A binder for this site has to satisfy two kinds of chemistry at once. The surface, built from strands and loops, mixes hydrophobic side chains that favor burial with charged ones that need water or a polar partner. Covering the first kind without stranding the second is the problem.

The target is a bacterial VOC domain-containing protein: MPRPTIRHLALYARDPQALARFYREHFAMDVILTDPEGNHFLGDGYLTLALLKLQMAGEAPVGMNHFGFHISDAARTCAELSDAGLEQPALRASKRPFAEYRAIDPEGNWFDLSEHGYGIP

The starting binder is an antibody Fv with a heavy and a light variable domain: VH: QVQLVQSGAEVKKPGASVKVSCKASGYISKDAFINWVRQATGQGLEWMGGMILGDGKAGYAQKFQGRVTMTTNTAISTAYMELSSLRSEDTAVYYCVRILFLPTGDDFLVLTDPWGQGTLVTVSS VL: QSVLTQPPSASGTPGQRVTISCSGSSSIIGDSYISWYQQLPGTAPKLLIYSDKYRYSGVPDRFSGSKSGTSASLAIGGLQSEDEADYYCAAVGGSSGSSLVFGGGTRLTVL

Folding the sequences together gives this model.
Amino acid sequence: MPRPTIRHLALYARDPQALARFYREHFAMDVILTDPEGNHFLGDGYLTLALLKLQMAGEAPVGMNHFGFHISDAARTCAELSDAGLEQPALRASKRPFAEYRAIDPEGNWFDLSEHGYGIP
Amino acid sequence: QVQLVQSGAEVKKPGASVKVSCKASGYISKDAFINWVRQATGQGLEWMGGMILGDGKAGYAQKFQGRVTMTTNTAISTAYMELSSLRSEDTAVYYCVRILFLPTGDDFLVLTDPWGQGTLVTVSS
Amino acid sequence: QSVLTQPPSASGTPGQRVTISCSGSSSIIGDSYISWYQQLPGTAPKLLIYSDKYRYSGVPDRFSGSKSGTSASLAIGGLQSEDEADYYCAAVGGSSGSSLVFGGGTRLTVL
């Protein structure tokens, strides 16, 4: 089986525009999209970095919202996590042509599992 | 900016095959989800299928199942669509288009750009 | 037969507001991301609206998208002569079963 790879990371930010400039200037990341909600999406050819705009003070702390794995066999991975005693990964809202799952690691961090990747430039 | 540049126009006879290329220029991930859409003269847009550039997994519209093959060469960031057993009704402009699913916290944003410039395939005797 | 139904034509005069509908089942419309495209003669479609309601970069703010129940709509305010084109809706992902499901298209004439 191919090794799973981390293909996206989402961070909450109070000022995604300023944070996007930081990553562009110091790490040469490309801007993929800036949406009307103020979210900024950056990429480096491999990883999508989402900078998610906090809309209200106190909504959530700044920091990691989630990260995502590209995997080869979601059913097998979900079974292995369940066999290890972890909560069964939840099917995410299915507005996509393929399934994606949201899981929680033993420390409570959210991560996604996708067989199809994210179509990142 | 990312551009999709397609191969040039083709003239084919019924029963032949055609292979159209779609090369990404600029920055593109090997996970790009490249889709093919055709449009006959005076007609609407019709989805044919799609493929993740680096994964090799393709999904085809039922109408084209058995006649269409989508492949990639990730070393040169190129996707291909091959349509066999051509008929006159296959005369159309064939487009490639990239689909991005960008995760937000609880949902996704979905972009369907860029489009290739189109490749005219004419099937005539 | 398109699973998304658009009127085949629409018209308006400069300065008017025109709305183009895109009708389908609640599963297709409700469970998909709706996009809208403008197509000028002899050119590839151009993305106008993505994810139901967001204007793509560079698209004038007189274009807007919305979605409700079994219908999606593209509205064009302050109609201009250069808006004369073909317009398509599409359902992306979801219960469409495929990556893209297109409406039949609407030919907009500016009188």

Residues are numbered sequentially along each chain, not by an antibody numbering scheme. All structures and binding effects here are computed, not measured. Each mutant is built on and compared with the working design, the best one so far.

## Heavy 101

What does F to W at position 101, in heavy CDR-H3, do? The replacement is predicted to be neutral, and F stays. The phenylalanine lies against target R96, P97 and F98, while tryptophan keeps P97 and F98 but gives up R96. The larger ring apparently finds no extra surface to use on this loop.

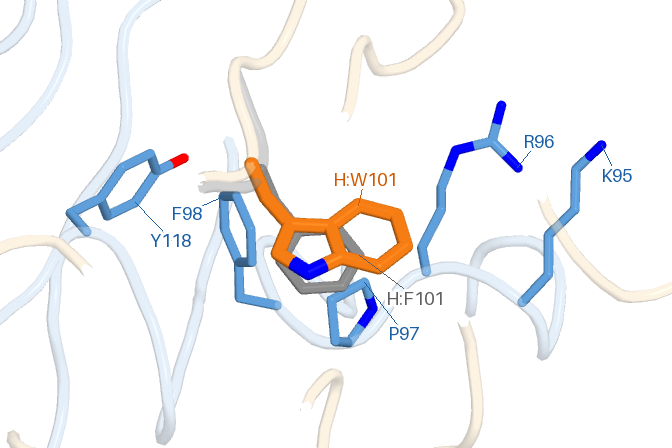
F to W at heavy position 101 near target R96, P97 and F98, with the old side chain gray, the new one orange and target residues blue. Here and below, any dashes link polar atoms that lie close in one sampled model; only those that persist from model to model count as bonds in the text.

## Heavy 52

How does I to M at position 52, in heavy CDR-H2, fare? Predicted affinity holds about level, so I is kept. Isoleucine rests on target H116, whereas methionine only grazes H116 and G117, and heavy F101 loses its contact with target F98. Since this looser fit costs nothing evident, the H116 contact may be a minor one.

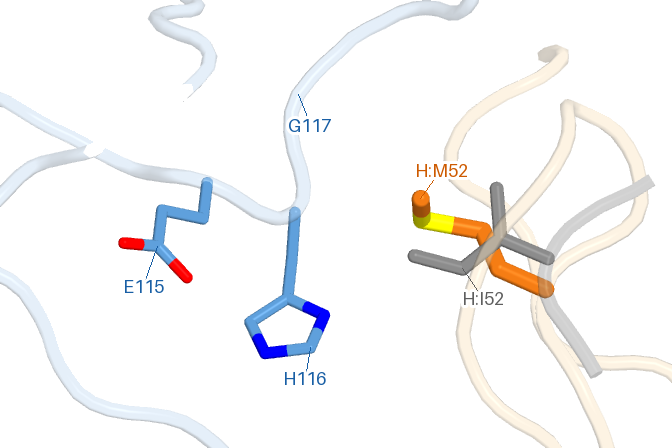
I to M at heavy position 52, beside target E115, H116 and G117.

## Heavy 108

What follows from F to Y at position 108, in heavy CDR-H3? Predicted binding is stronger, and Y108 enters the working design. Phenylalanine packs against target R96, and tyrosine does the same while also reaching F98. An aromatic face suits the flat guanidinium group and long stem of arginine. The wider contact may explain the gain, though no hydrogen bond appears here to give the hydroxyl a clear role.

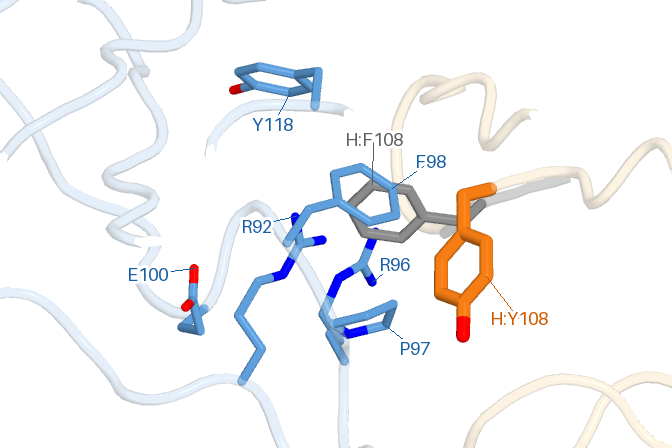
F to Y at heavy position 108, with target R92, R96, F98 and Y118.

## Heavy 33 and 105

What happens when the heavy chain takes both F to L at position 33, in CDR-H1, and G to A at position 105, in CDR-H3? The mutant outperforms the working design in silico, and both replacements are carried forward.

The old F33 touches target I120, and the leucine covers Y118 as well. Alanine keeps the backbone hydrogen bond that glycine makes to target R102, and neighboring heavy D106 gains a salt bridge to that arginine. Leucine may fit better, or alanine may steady the loop, but their contributions cannot be separated.

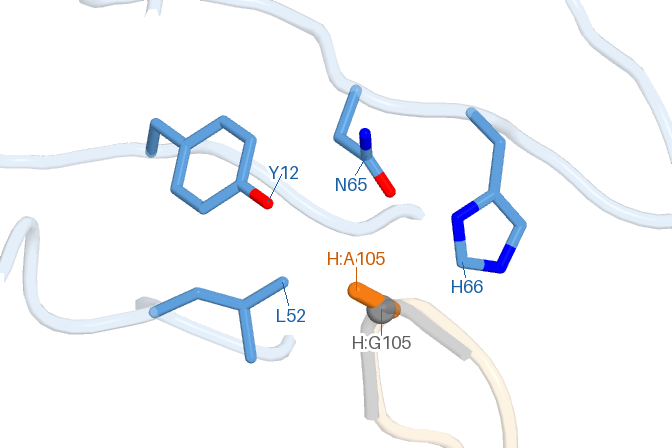
G to A at heavy position 105, with target Y12, L52, N65 and H66.

## Heavy 106

What is the effect of D to V at position 106, in heavy CDR-H3? It is predicted to impair binding, so D remains. Aspartate has a backbone hydrogen bond to target R92 and the salt bridge to R102. Valine loses both and merely brushes R92 and A93. A branched hydrocarbon is probably a poor neighbor for these arginines, and it may also disturb the backbone geometry.

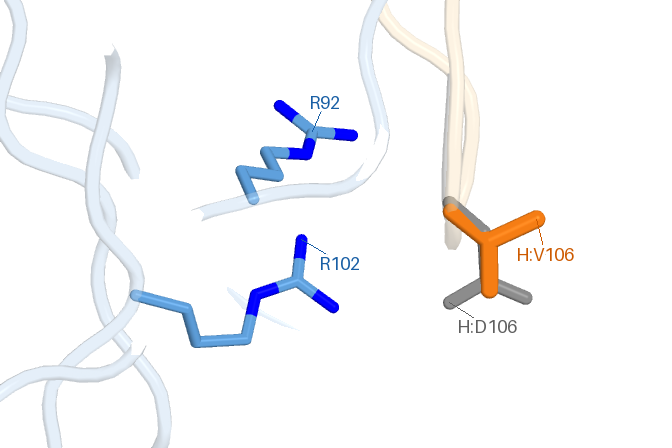
D to V at heavy position 106, near target R92 and R102.

## Heavy 104

Does T to Q at position 104, in heavy CDR-H3, change anything? Predicted affinity falls, and the working design keeps T. Both side chains sit against target F41, and the mutant even gains a hydrogen bond from light Y54 to target E37, so the contacts do not explain the decline. Possibly compact threonine fits beside the ring more easily than a long, flexible amide.

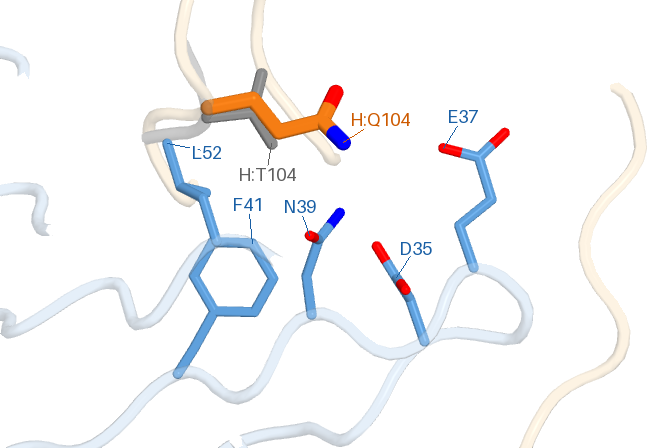
T to Q at heavy position 104, with target D35, E37, F41 and L52.

## Heavy 108 and light 99

What comes of pairing Y to R at heavy position 108 with S to R at position 99, in light CDR-L3? Predicted binding is much weaker, and neither is adopted.

Heavy R108 leaves target R96 and lies against F98. Light S99 only skims target I120 and P121, and its arginine successor finds no stable partner, although light S98 now meets P121. Positive charge near target R92 and R96 is a plausible liability, but either replacement could account for the loss.

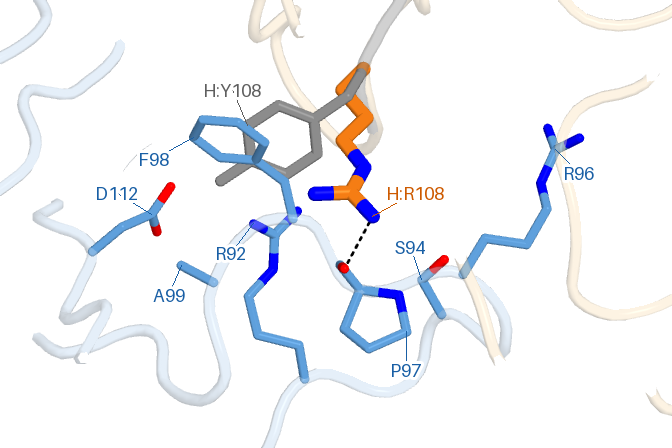
Y to R at heavy position 108, with target R92, R96, F98 and D112.

## Heavy 108, the hydroxyl

What does the reversal, Y to F at heavy position 108, do in the present background? It is predicted to be neutral, and Y stays. Tyrosine leans on target R96, while phenylalanine settles against R92 and Y118. This tempers the earlier result: either ring can find a seat, and any advantage of the hydroxyl seems modest or dependent on the surrounding sequence.

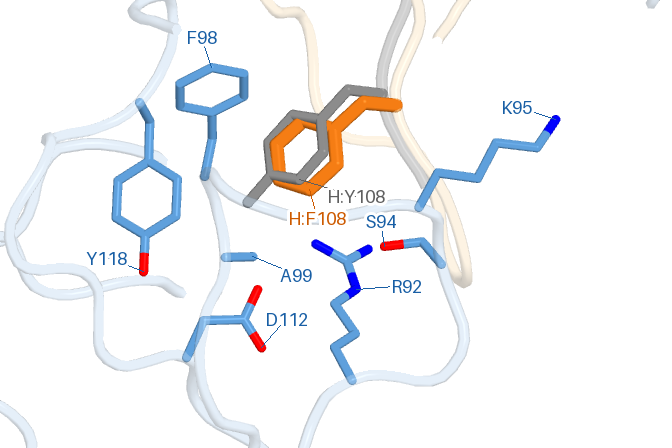
Y to F at heavy position 108, with target R92, F98 and Y118.

## Light 50

How does Y to K at position 50, in the light framework, turn out? Predicted affinity falls sharply, and Y is retained. The tyrosine packs against target L33, which lysine hardly reaches, and the salt bridge from heavy D106 to target R102 also disappears. The likely cost is trading a broad ring for a flexible, charged chain beside a hydrophobic residue.

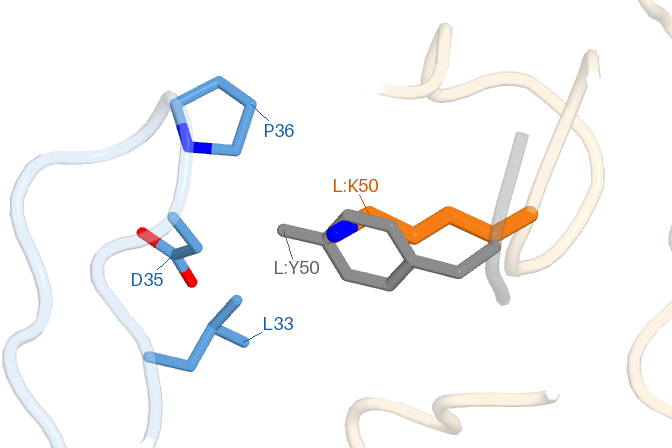
Y to K at light position 50, with target L33, D35 and P36.

## Heavy 108, an imidazole

And what of Y to H at heavy position 108? This mutant underperforms in silico, leaving Y in place. Histidine keeps the packing on target R96, adds a hydrogen bond to it and touches F98, while heavy K30 picks up target Y46. Those contacts give no reason for a loss. One inference consistent with the other mutants here is that the position prefers a larger, less polar ring.

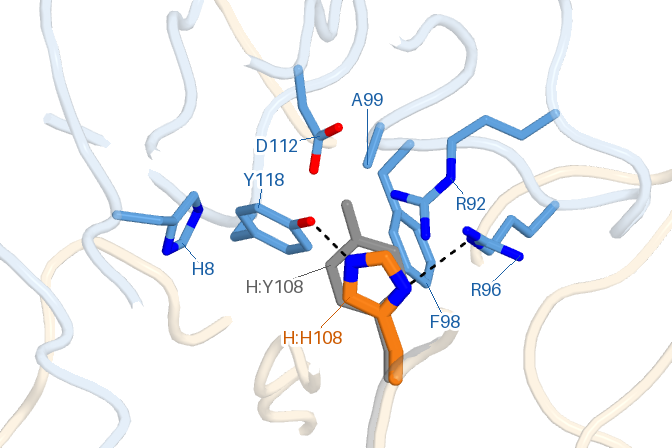
Y to H at heavy position 108, with target R92, R96, F98 and Y118.

## Heavy 102

What results from L to I at position 102, in heavy CDR-H3? The replacement is predicted to be strongly deleterious, so L stays. Leucine spans target I32, L33 and F41, but isoleucine misses I32. Heavy L109 gains contact with target L33, and heavy D106 loses its salt bridge. Because the two side chains are isomers, shape is the likely cause: branching next to the backbone seems to suit this hydrophobic patch poorly.

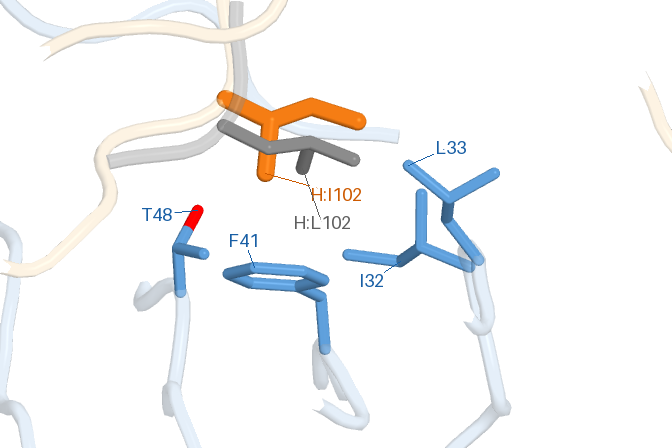
L to I at heavy position 102, against target I32, L33, F41 and T48.

## Heavy 100 and 101

How do L to I at position 100 and F to R at position 101, both in heavy CDR-H3, act together? Predicted binding is essentially unchanged, and neither is kept.

Isoleucine packs against target I32, which leucine only grazes. F101, which in this comparison rests on target Y118, gives way to an arginine that lies against F98 and I120, forms a salt bridge with E100 and hydrogen bonds to the G117 backbone. Light D31 gains contact with target K95, and light Y54 a hydrogen bond to E37. However, heavy Y108 leaves target R96, and light K67 comes near that like charge. Gains and losses may cancel.

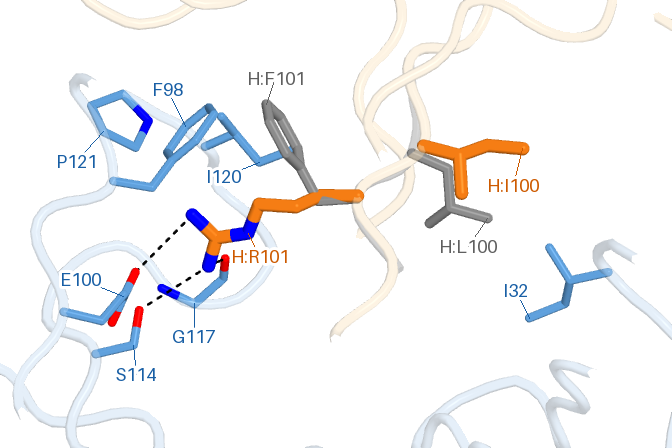
L to I at heavy position 100 and F to R at 101, with target I32, F98, E100, G117 and I120.

## Heavy 27

What difference does Y to N at position 27, in heavy CDR-H1, make? The two designs are about even in silico, and Y remains. Tyrosine covers target D30, I32 and G43 through G45, while asparagine has only glancing contact with D30, D44, G45 and P121. The heavy D106 salt bridge is lost too. Evidently a broad contact in a model need not contribute much.

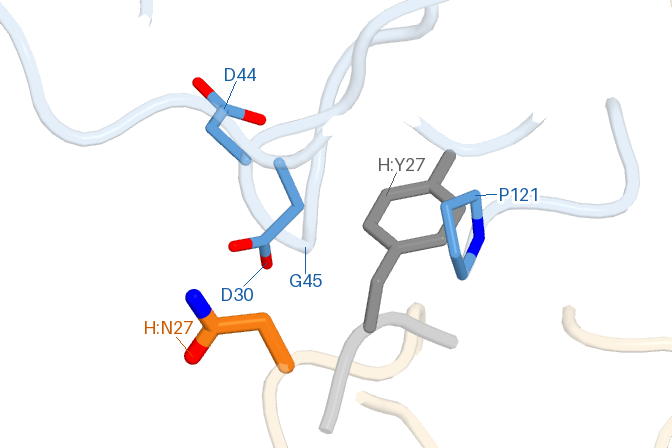
Y to N at heavy position 27, with the old binder laid onto the new pose, near target D30, D44, G45 and P121.

## Heavy 109

What does L to H at position 109, in heavy CDR-H3, bring? Predicted affinity rises greatly, and H109 joins the working design. Leucine lies against target D35 and F41 but offers the carboxylate no polar partner. Histidine keeps both contacts, hydrogen bonds to D35 and extends to target L33, while heavy L102 gains target T48.

A ring that both packs and donates a hydrogen bond plausibly matches this mixed surface. The gain comes despite losing the heavy D106 salt bridge, which therefore looks dispensable.

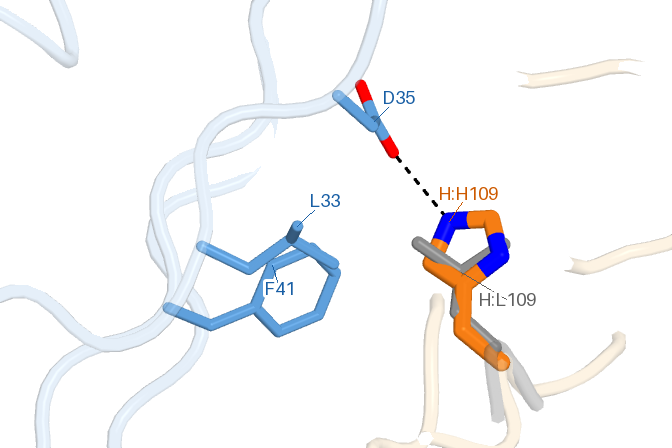
L to H at heavy position 109, with target L33, D35 and F41.

## Heavy 102, a shorter chain

What happens with L to V at heavy position 102? Predicted binding is far weaker, and L is retained. Leucine now reaches target I32, L33, F41 and T48, whereas valine holds only F41, and the pose shifts. Heavy Y27 gains target D30, I32 and G43, but heavy L33 loses target Y118, heavy L100 loses G119, and heavy R98 loses its hydrogen bond to the I120 backbone. Like isoleucine, valine branches beside the backbone, which suggests that leucine's more distant fork helps seat the whole binder.

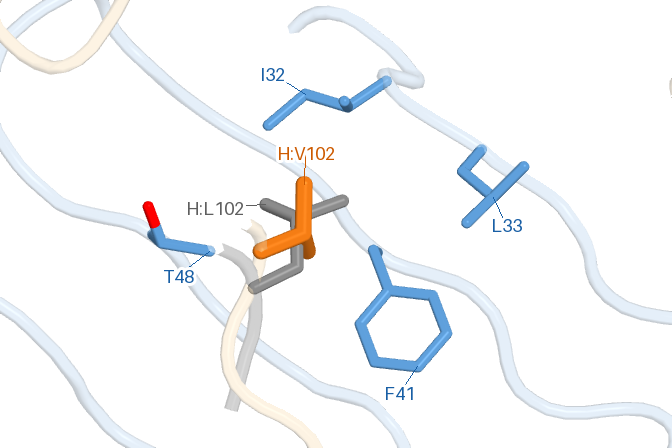
L to V at heavy position 102, against target I32, L33, F41 and T48.

## What the target asks of a binder

The best design carries four heavy replacements: F to L at position 33, G to A at 105, F to Y at 108 and L to H at 109. It far outperforms the start in silico, and its interface is modelled with confidence.

Its sequence is: VH: QVQLVQSGAEVKKPGASVKVSCKASGYISKDALINWVRQATGQGLEWMGGMILGDGKAGYAQKFQGRVTMTTNTAISTAYMELSSLRSEDTAVYYCVRILFLPTADDYHVLTDPWGQGTLVTVSS VL: QSVLTQPPSASGTPGQRVTISCSGSSSIIGDSYISWYQQLPGTAPKLLIYSDKYRYSGVPDRFSGSKSGTSASLAIGGLQSEDEADYYCAAVGGSSGSSLVFGGGTRLTVL

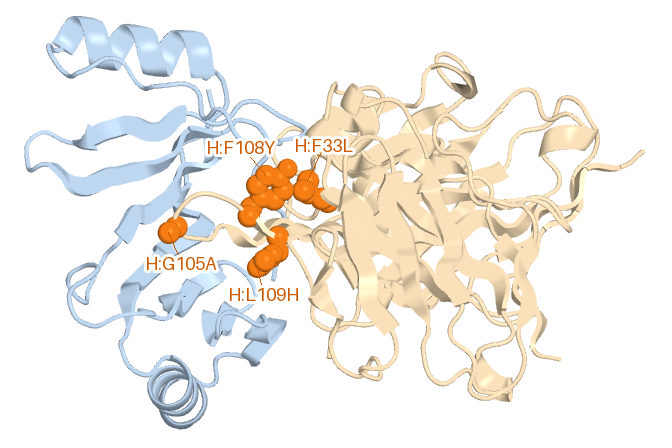
The whole final complex, with the target pale blue, the binder pale orange and side chains that differ from the start as orange spheres.

The predictions favor an interface centered on the target's I32, L33, F41 and T48, with leucine at heavy 102 across that patch and tyrosine at light 50 against L33. Where the patch meets target D35, they favor histidine at heavy 109, able to pack and hydrogen bond together. Heavy 108 does best with tyrosine or phenylalanine near target R92 and R96, heavy 104 with compact threonine against F41, and heavy 106 with aspartate near R92. Heavy L33 and A105 are supported only as a pair, while heavy 27, 52, 100 and 101 tolerate the replacements tried.

The same predictions argue against isoleucine or valine at heavy 102, lysine at light 50, glutamine at heavy 104, valine at heavy 106, histidine at heavy 108, and the combination of arginines at heavy 108 and light 99. Added contacts alone do not reliably improve predicted binding here, and side-chain shape and polarity appear to matter more.